# Reshaping a Minibinder's Interface with the Chi Subunit of DNA Polymerase III

The target was the DNA polymerase III chi subunit from Rhodocyclaceae: MAMPRVDFYHNAPDRLAVAVKLAHKSFANRLALVVIAPEERQAQAFDRQLWSLPPLAFTPHCRAESPLASETPIIIARHLGELPAHLRASLLLNLGQAVPEGYERFERILEIIGQDADERLPGRERVGHYKQAGCTVNFHDLGQQRAN

The starting design was a 63-residue minibinder: NSSSKSSMQRFLNSLSEEPEEEDTEEARKWKIKMAKLLIRYALESGDPELYKKAIAKYEKAKQ

Predicted complex (target, then binder):
């Protein structure tokens, strides 16, 4: 079984904003995406921002339990156990602080680490997990992407 | 195969870059499908602003 490739976007000034941008880019490239948001507040905030930023984008998305989930390019779930067994998606975006159980079913995992200390240690632990599991891990330093 | 890798790498390396719009029959079909999906969401949520925008996207995609 081939293990996923994992991309860490670290030094994120706004973790949620980075997640929303990644989701829009996934849709623009016609790649199906599963977003893991373990906390309801987090899922609701992501949902609101994806609808409103940038204005007029209107990228289709829904919760995993929606009857439209099989037709929707971006699915929000609290954990991977909520997904239908037949759902085919190549990308997983993790908004949680723990490695999502069942992540091995994906080709690629998108991870985000913010700038706060309480995000860095759990982020380092996730990096360690993926490396020990045999995943290819790549890093993208968002502090060097663009001069504001 | 190599085309697939290039597209993914471009996506992953640039968060701020806007994708280039394609004007192909497959892109048109995709846009129509997505607009229909948005209409469905608007009808289920009862959101008239989403409905108006979803209809506009549908009509534009059909042109």

The binder's first helix and the following loop lay against a surface that included target Y9, L22, K25, L31 and R108. Its second and third helices covered a largely hydrophobic patch around target W51, F58, P60 and L68. All structures and binding effects here are computed estimates that only experiments could confirm.

Each mutant was built from and compared with the reference, meaning the best design so far.

## The first helix and the patch around target F58

The first mutant, M8F, replaced a methionine that rested against target L31, L91 and R108. Given M8F, the binder was predicted to bind about as before. The pose shifted, and the phenylalanine met target V18, K21 and L142, apparently trading one set of contacts for a comparable one. The starting design remained the reference.

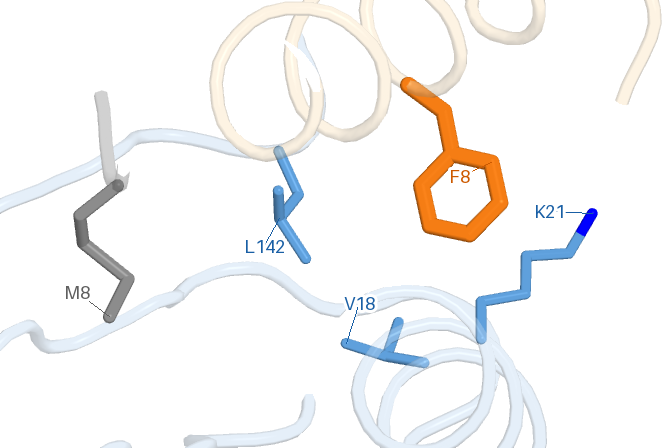
M8F with the old binder laid onto the new pose, showing the old side chain in gray, the new one in orange, and target V18, K21 and L142 in blue. These views use one predicted model apiece and draw its polar contacts as dashes; the discussion ignores those that don't recur across predictions.

L38N/K57Y changed a leucine touching target W51, F58 and P60 and a lysine lying against target F58. Model output indicated essentially unaltered binding, and neither substitution was kept. Both new residues retained those partners, the asparagine hydrogen-bonded to the backbone of target F58, and binder K53 bonded to the backbone of target P55 and A57. The cost of burying a polar amide may have offset these gains.

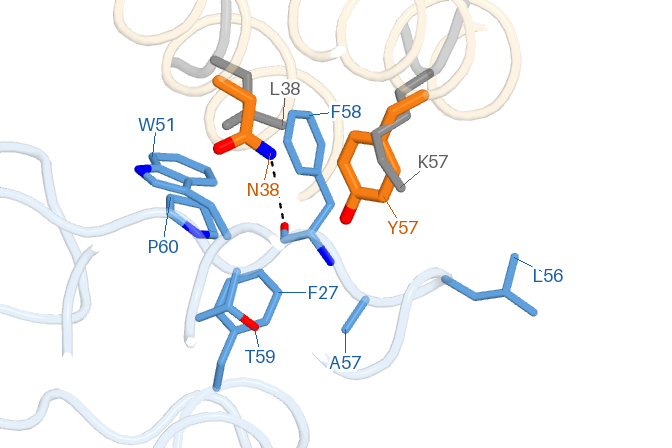
L38N/K57Y beside target residues including W51, F58 and P60.

L38N/R40K combined the same leucine substitution with a change to an arginine that leaned on target L68. With this pair applied, binding was expected to weaken. The mutant could not be placed reliably on the target, so its contacts offered no explanation, and it was dropped.

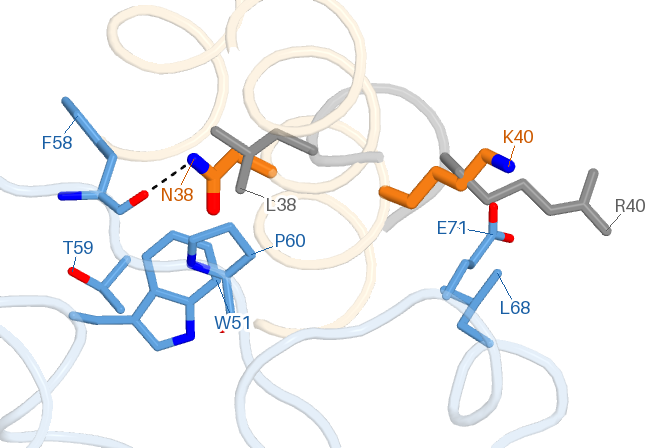
L38N/R40K with target W51, F58, P60, L68 and E71.

S7A altered a first-helix serine that only grazed target N29. Scoring suggested unchanged binding. The alanine made no consistent contact, so the position probably contributed little, and the serine stayed.

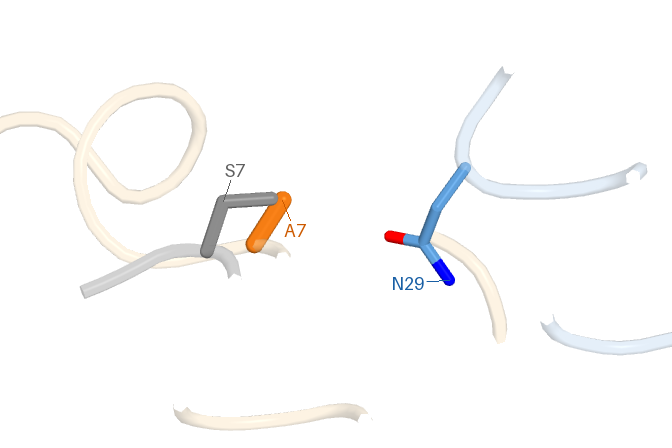
S7A near target N29.

## The loop and the second helix

S16D/R40K replaced a loop serine in faint contact with target K25, along with the arginine beside target L68. The pair was a predicted improvement and became the reference. Binder D16 formed a salt bridge with target K21, while binder K40 stayed against target L68 and formed another with target E71. Complementary charges were the likely benefit, although neither substitution was tested alone.

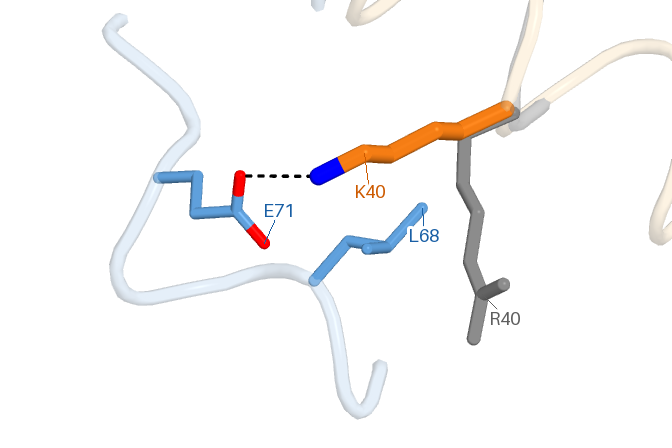
R40K with target L68 and E71.

E22D/L37M shortened a glutamate salt-bridged to target R30 and replaced a leucine nestled among target P60, L68, E71 and T72. The computed outcome for target engagement was a large loss, and no dependable binding pose emerged. Aspartate has less reach than glutamate, and methionine is more flexible than leucine, but whether either difference mattered was unresolved. The pair was discarded.

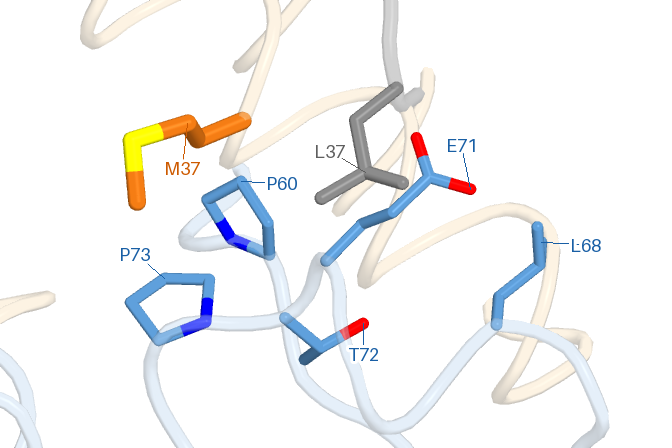
L37M laid onto the earlier design's pose, with target P60, L68, E71, T72 and P73.

L38Y put an aromatic ring in place of the leucine touching target W51, F58 and P60. Given this substitution, the binder was predicted to bind worse, so leucine stayed. The tyrosine reached target W51 and F58 but not P60, and binder L37 lost contact with target L68. The larger ring seemed to fit poorly among the side chains then surrounding it.

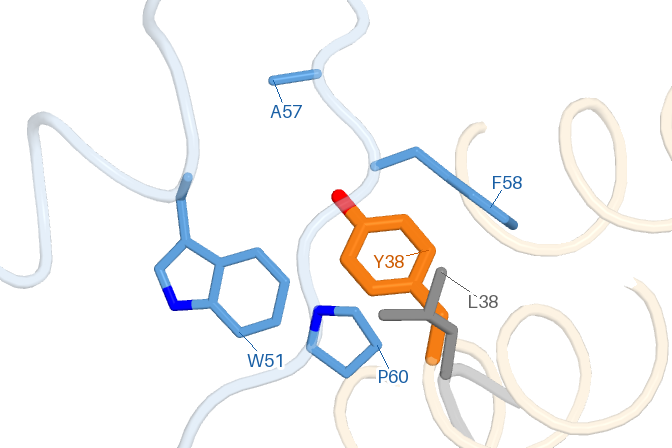
L38Y beside target W51, A57, F58 and P60.

M34N changed a second-helix methionine that spanned target F27, P60 and P73. The model reported impaired binding, and the substitution was set aside. Asparagine still met target F27 and P60 but fell short of P73. A short, polar side chain probably covered this nonpolar surface less effectively.

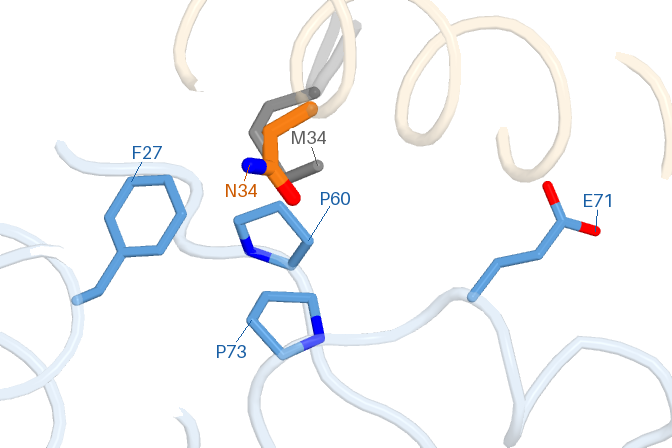
M34N with target F27, P60, E71 and P73.

## Around target Y9 and K25, and along the second helix

L12I/E44I replaced a leucine that touched target D7 and R108 and hydrogen-bonded through its backbone to target Y9, plus a glutamate that brushed target P67 and L68. With both applied, binding was expected to weaken, and neither was kept. Binder I12 preserved the old contacts and added target H140, while binder I44 settled against target L68. These contacts did not explain the loss, a reminder that touching more of the target need not help.

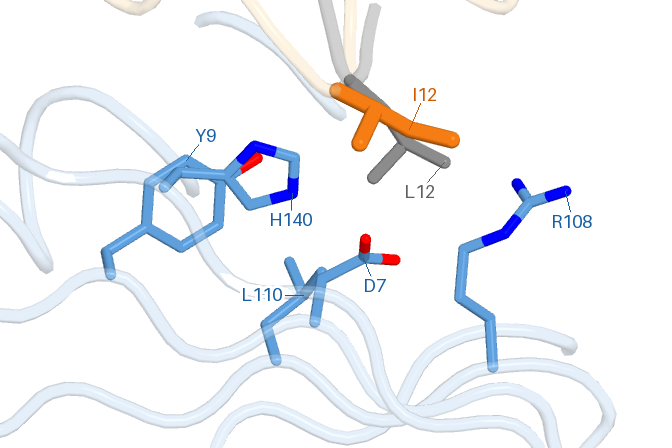
L12I among target D7, Y9, R108, L110 and H140.

L15Q changed a loop leucine surrounded by target Y9, K21, L22 and L142. Scoring suggested poorer binding, so the reference stood. The glutamine left that cluster, hydrogen-bonding to target Q145 and, through its backbone, to target K25, while binder L12 lost its backbone bond to target Y9. The new polar contacts apparently could not replace a hydrophobic anchor.

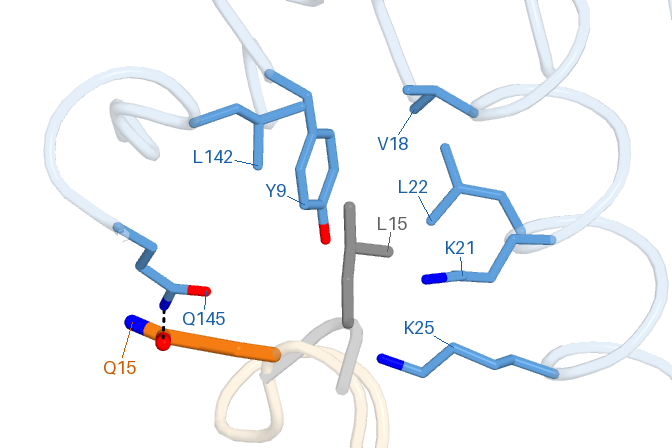
L15Q with target Y9, K21, L22, K25, L142 and Q145.

S14G/S45E altered a loop serine whose backbone bonded to target K25 and a second-helix serine with no regular partner. The pair was a predicted setback and was dropped. Binder G14 only skimmed target K25, binder E45 found no stable contact, and binder L12 lost its contacts with target D7 and Y9. Glycine may have loosened the loop, though an effect of the added charge could not be excluded.

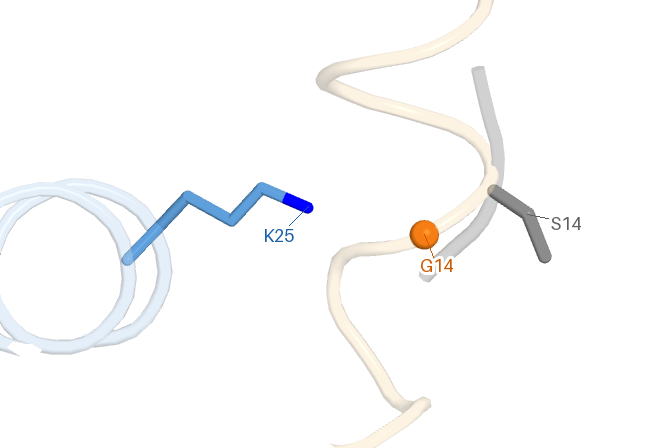
S14G beside target K25, with the old binder laid onto the new pose.

L15N/W30F replaced the loop leucine among target Y9, K21, L22 and L142, together with a tryptophan against target F27, R30 and P73. The modelled outcome was a large loss, with no trustworthy pose, and the mutant was discarded. A polar residue at binder position 15 was a plausible cause, given L15Q, but the smaller ring at position 30 could also have contributed.

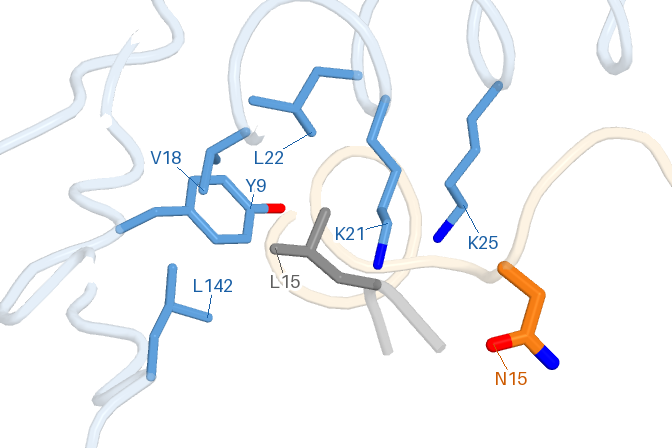
L15N laid onto the earlier design's pose, with target Y9, K21, L22 and L142.

## The surfaces around target P60 and L31

Y41L changed a second-helix tyrosine that lay among target W51, P60, H61, C62 and L68 and hydrogen-bonded to target T72. Given Y41L, the binder was predicted to bind far better, and this mutant became the reference. Leucine gave up the hydrogen bond but kept the other partners. Binder E44 gained a hydrogen bond to target S66 and binder A54 reached target F58, while binder M34 and L37 lost touch with target P60 and L68, respectively. The smaller side chain probably let the helices seat more comfortably.

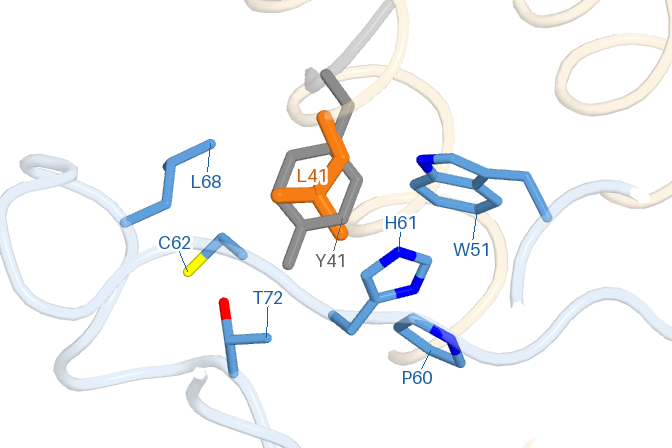
Y41L among target W51, P60, H61, C62, L68 and T72.

F11L/L37R replaced a phenylalanine touching target K25, S26, L31, L91 and L110 and a leucine touching target P60, E71 and T72. Model output showed greatly impaired binding, so both original residues stayed. Binder L11 no longer reached target L91 or L110. Binder R37 lost target T72 and formed a salt bridge with target E71, while binder K40 lost its own bridge and its contact with target L68. An underfilled pocket, competition for one carboxylate, or both may have been responsible.

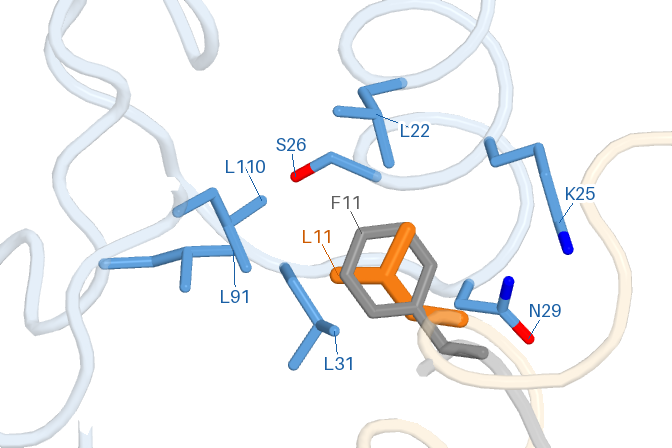
F11L with target K25, S26, L31, L91 and L110.

## The aromatic patch at target W51 and F58

L38Y was tried again, now alongside binder L41, with the old leucine still touching target W51, F58 and P60. With it applied, binding was expected to remain about the same, and it was not adopted. This time the tyrosine held all those partners and added target T59. Binder A42 and K53 gained contacts with target W51, but binder L50 and A54 lost target F58. The smaller neighbor one helical turn away may have made room for the ring, suggesting that a substitution's effect depends on its surroundings.

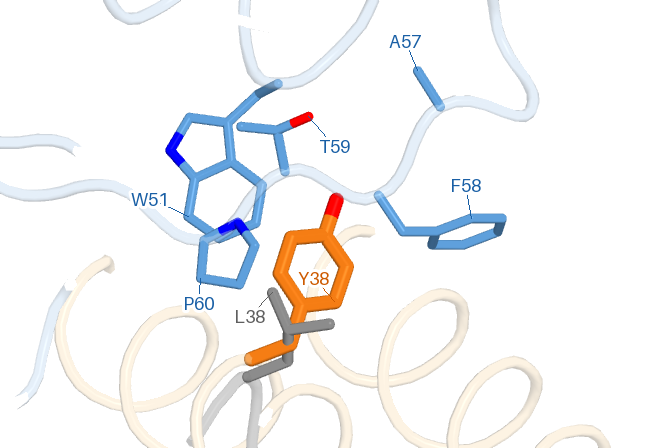
L38Y with target W51, A57, F58, T59 and P60.

K57Y, on its own, replaced the third-helix lysine lying against target F58. Scoring suggested better binding, and the mutant became the reference. The tyrosine stayed against target F58, and binder K53 gained hydrogen bonds to the backbone of target P55 and A57. An aromatic partner likely suited the target's ring and helped position binder K53. L38N might have masked this benefit earlier, although the reference had also changed since then.

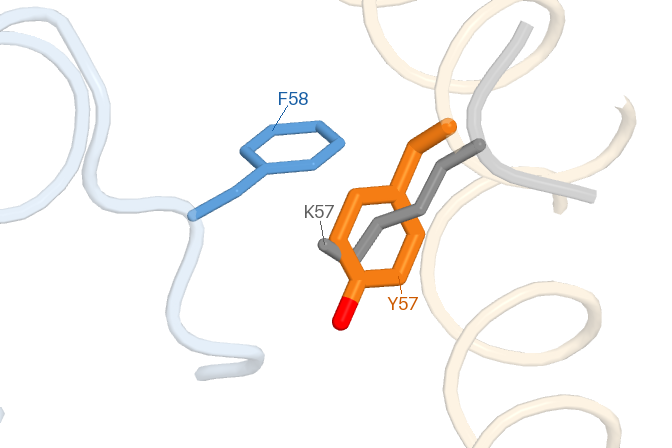
K57Y beside target F58.

L41Y restored tyrosine in place of the leucine among target W51, P60, H61, C62 and L68. It was predicted to be a large setback, and leucine was retained. The hydrogen bond to target T72 returned, as did the salt bridge from binder E22 to target R30, but the losses included the bond from binder E44 to target S66. The reversal supported the idea that fit mattered more here than the tyrosine's hydrogen bond.

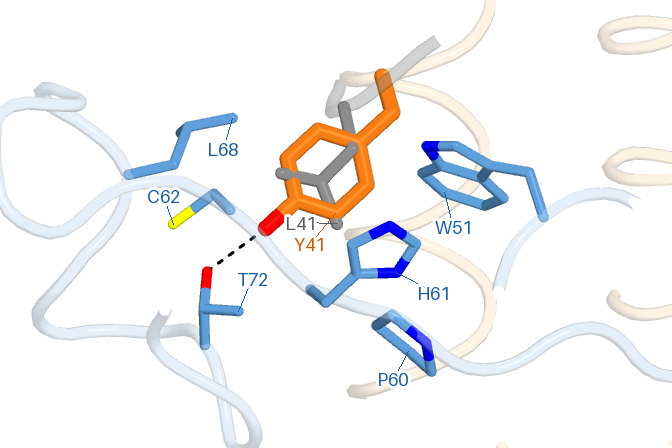
L41Y among target W51, P60, H61, C62, L68 and T72.

## The whole interface

The best design carried S16D/R40K/Y41L/K57Y. It had a confidently modelled interface and was predicted to bind far better than the starting design.

Its sequence was: NSSSKSSMQRFLNSLDEEPEEEDTEEARKWKIKMAKLLIKLALESGDPELYKKAIAYYEKAKQ

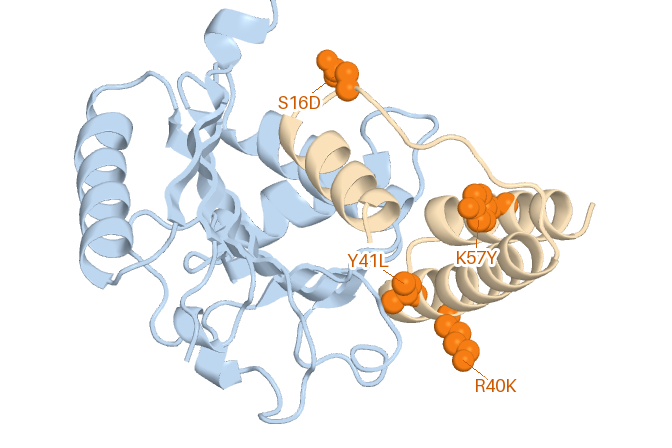
The final complex, with the target in pale blue, the binder in pale orange, and the S16D/R40K/Y41L/K57Y side chains as orange spheres.

The predictions favored a binder with a hydrophobic second-helix face, formed by M34, L37, L38 and L41, over the patch around target W51 and P60. The clearest preference was for leucine over tyrosine at binder position 41. At position 38, tyrosine was tolerated only alongside L41 and brought no gain, whereas at position 57 it made a better predicted partner for target F58 than lysine did.

On the other part of the site, binder F11, L12 and L15 supplied nonpolar anchors, supported by backbone hydrogen bonds to target Y9 and K25. Binder D16 and K40 were favored as a pair, placing opposite charges against target K21 and E71.

The predictions argued against polar amides at binder positions 15 and 34, and against giving up a good hydrophobic fit for an extra hydrogen bond. Changes to binder F11, L12, S14, W30 and L37 also called for caution, though each was tested only with a second substitution. Overall, the favored design had well-fitted nonpolar side chains on both patches, an aromatic ring beside target F58, and complementary charges nearby.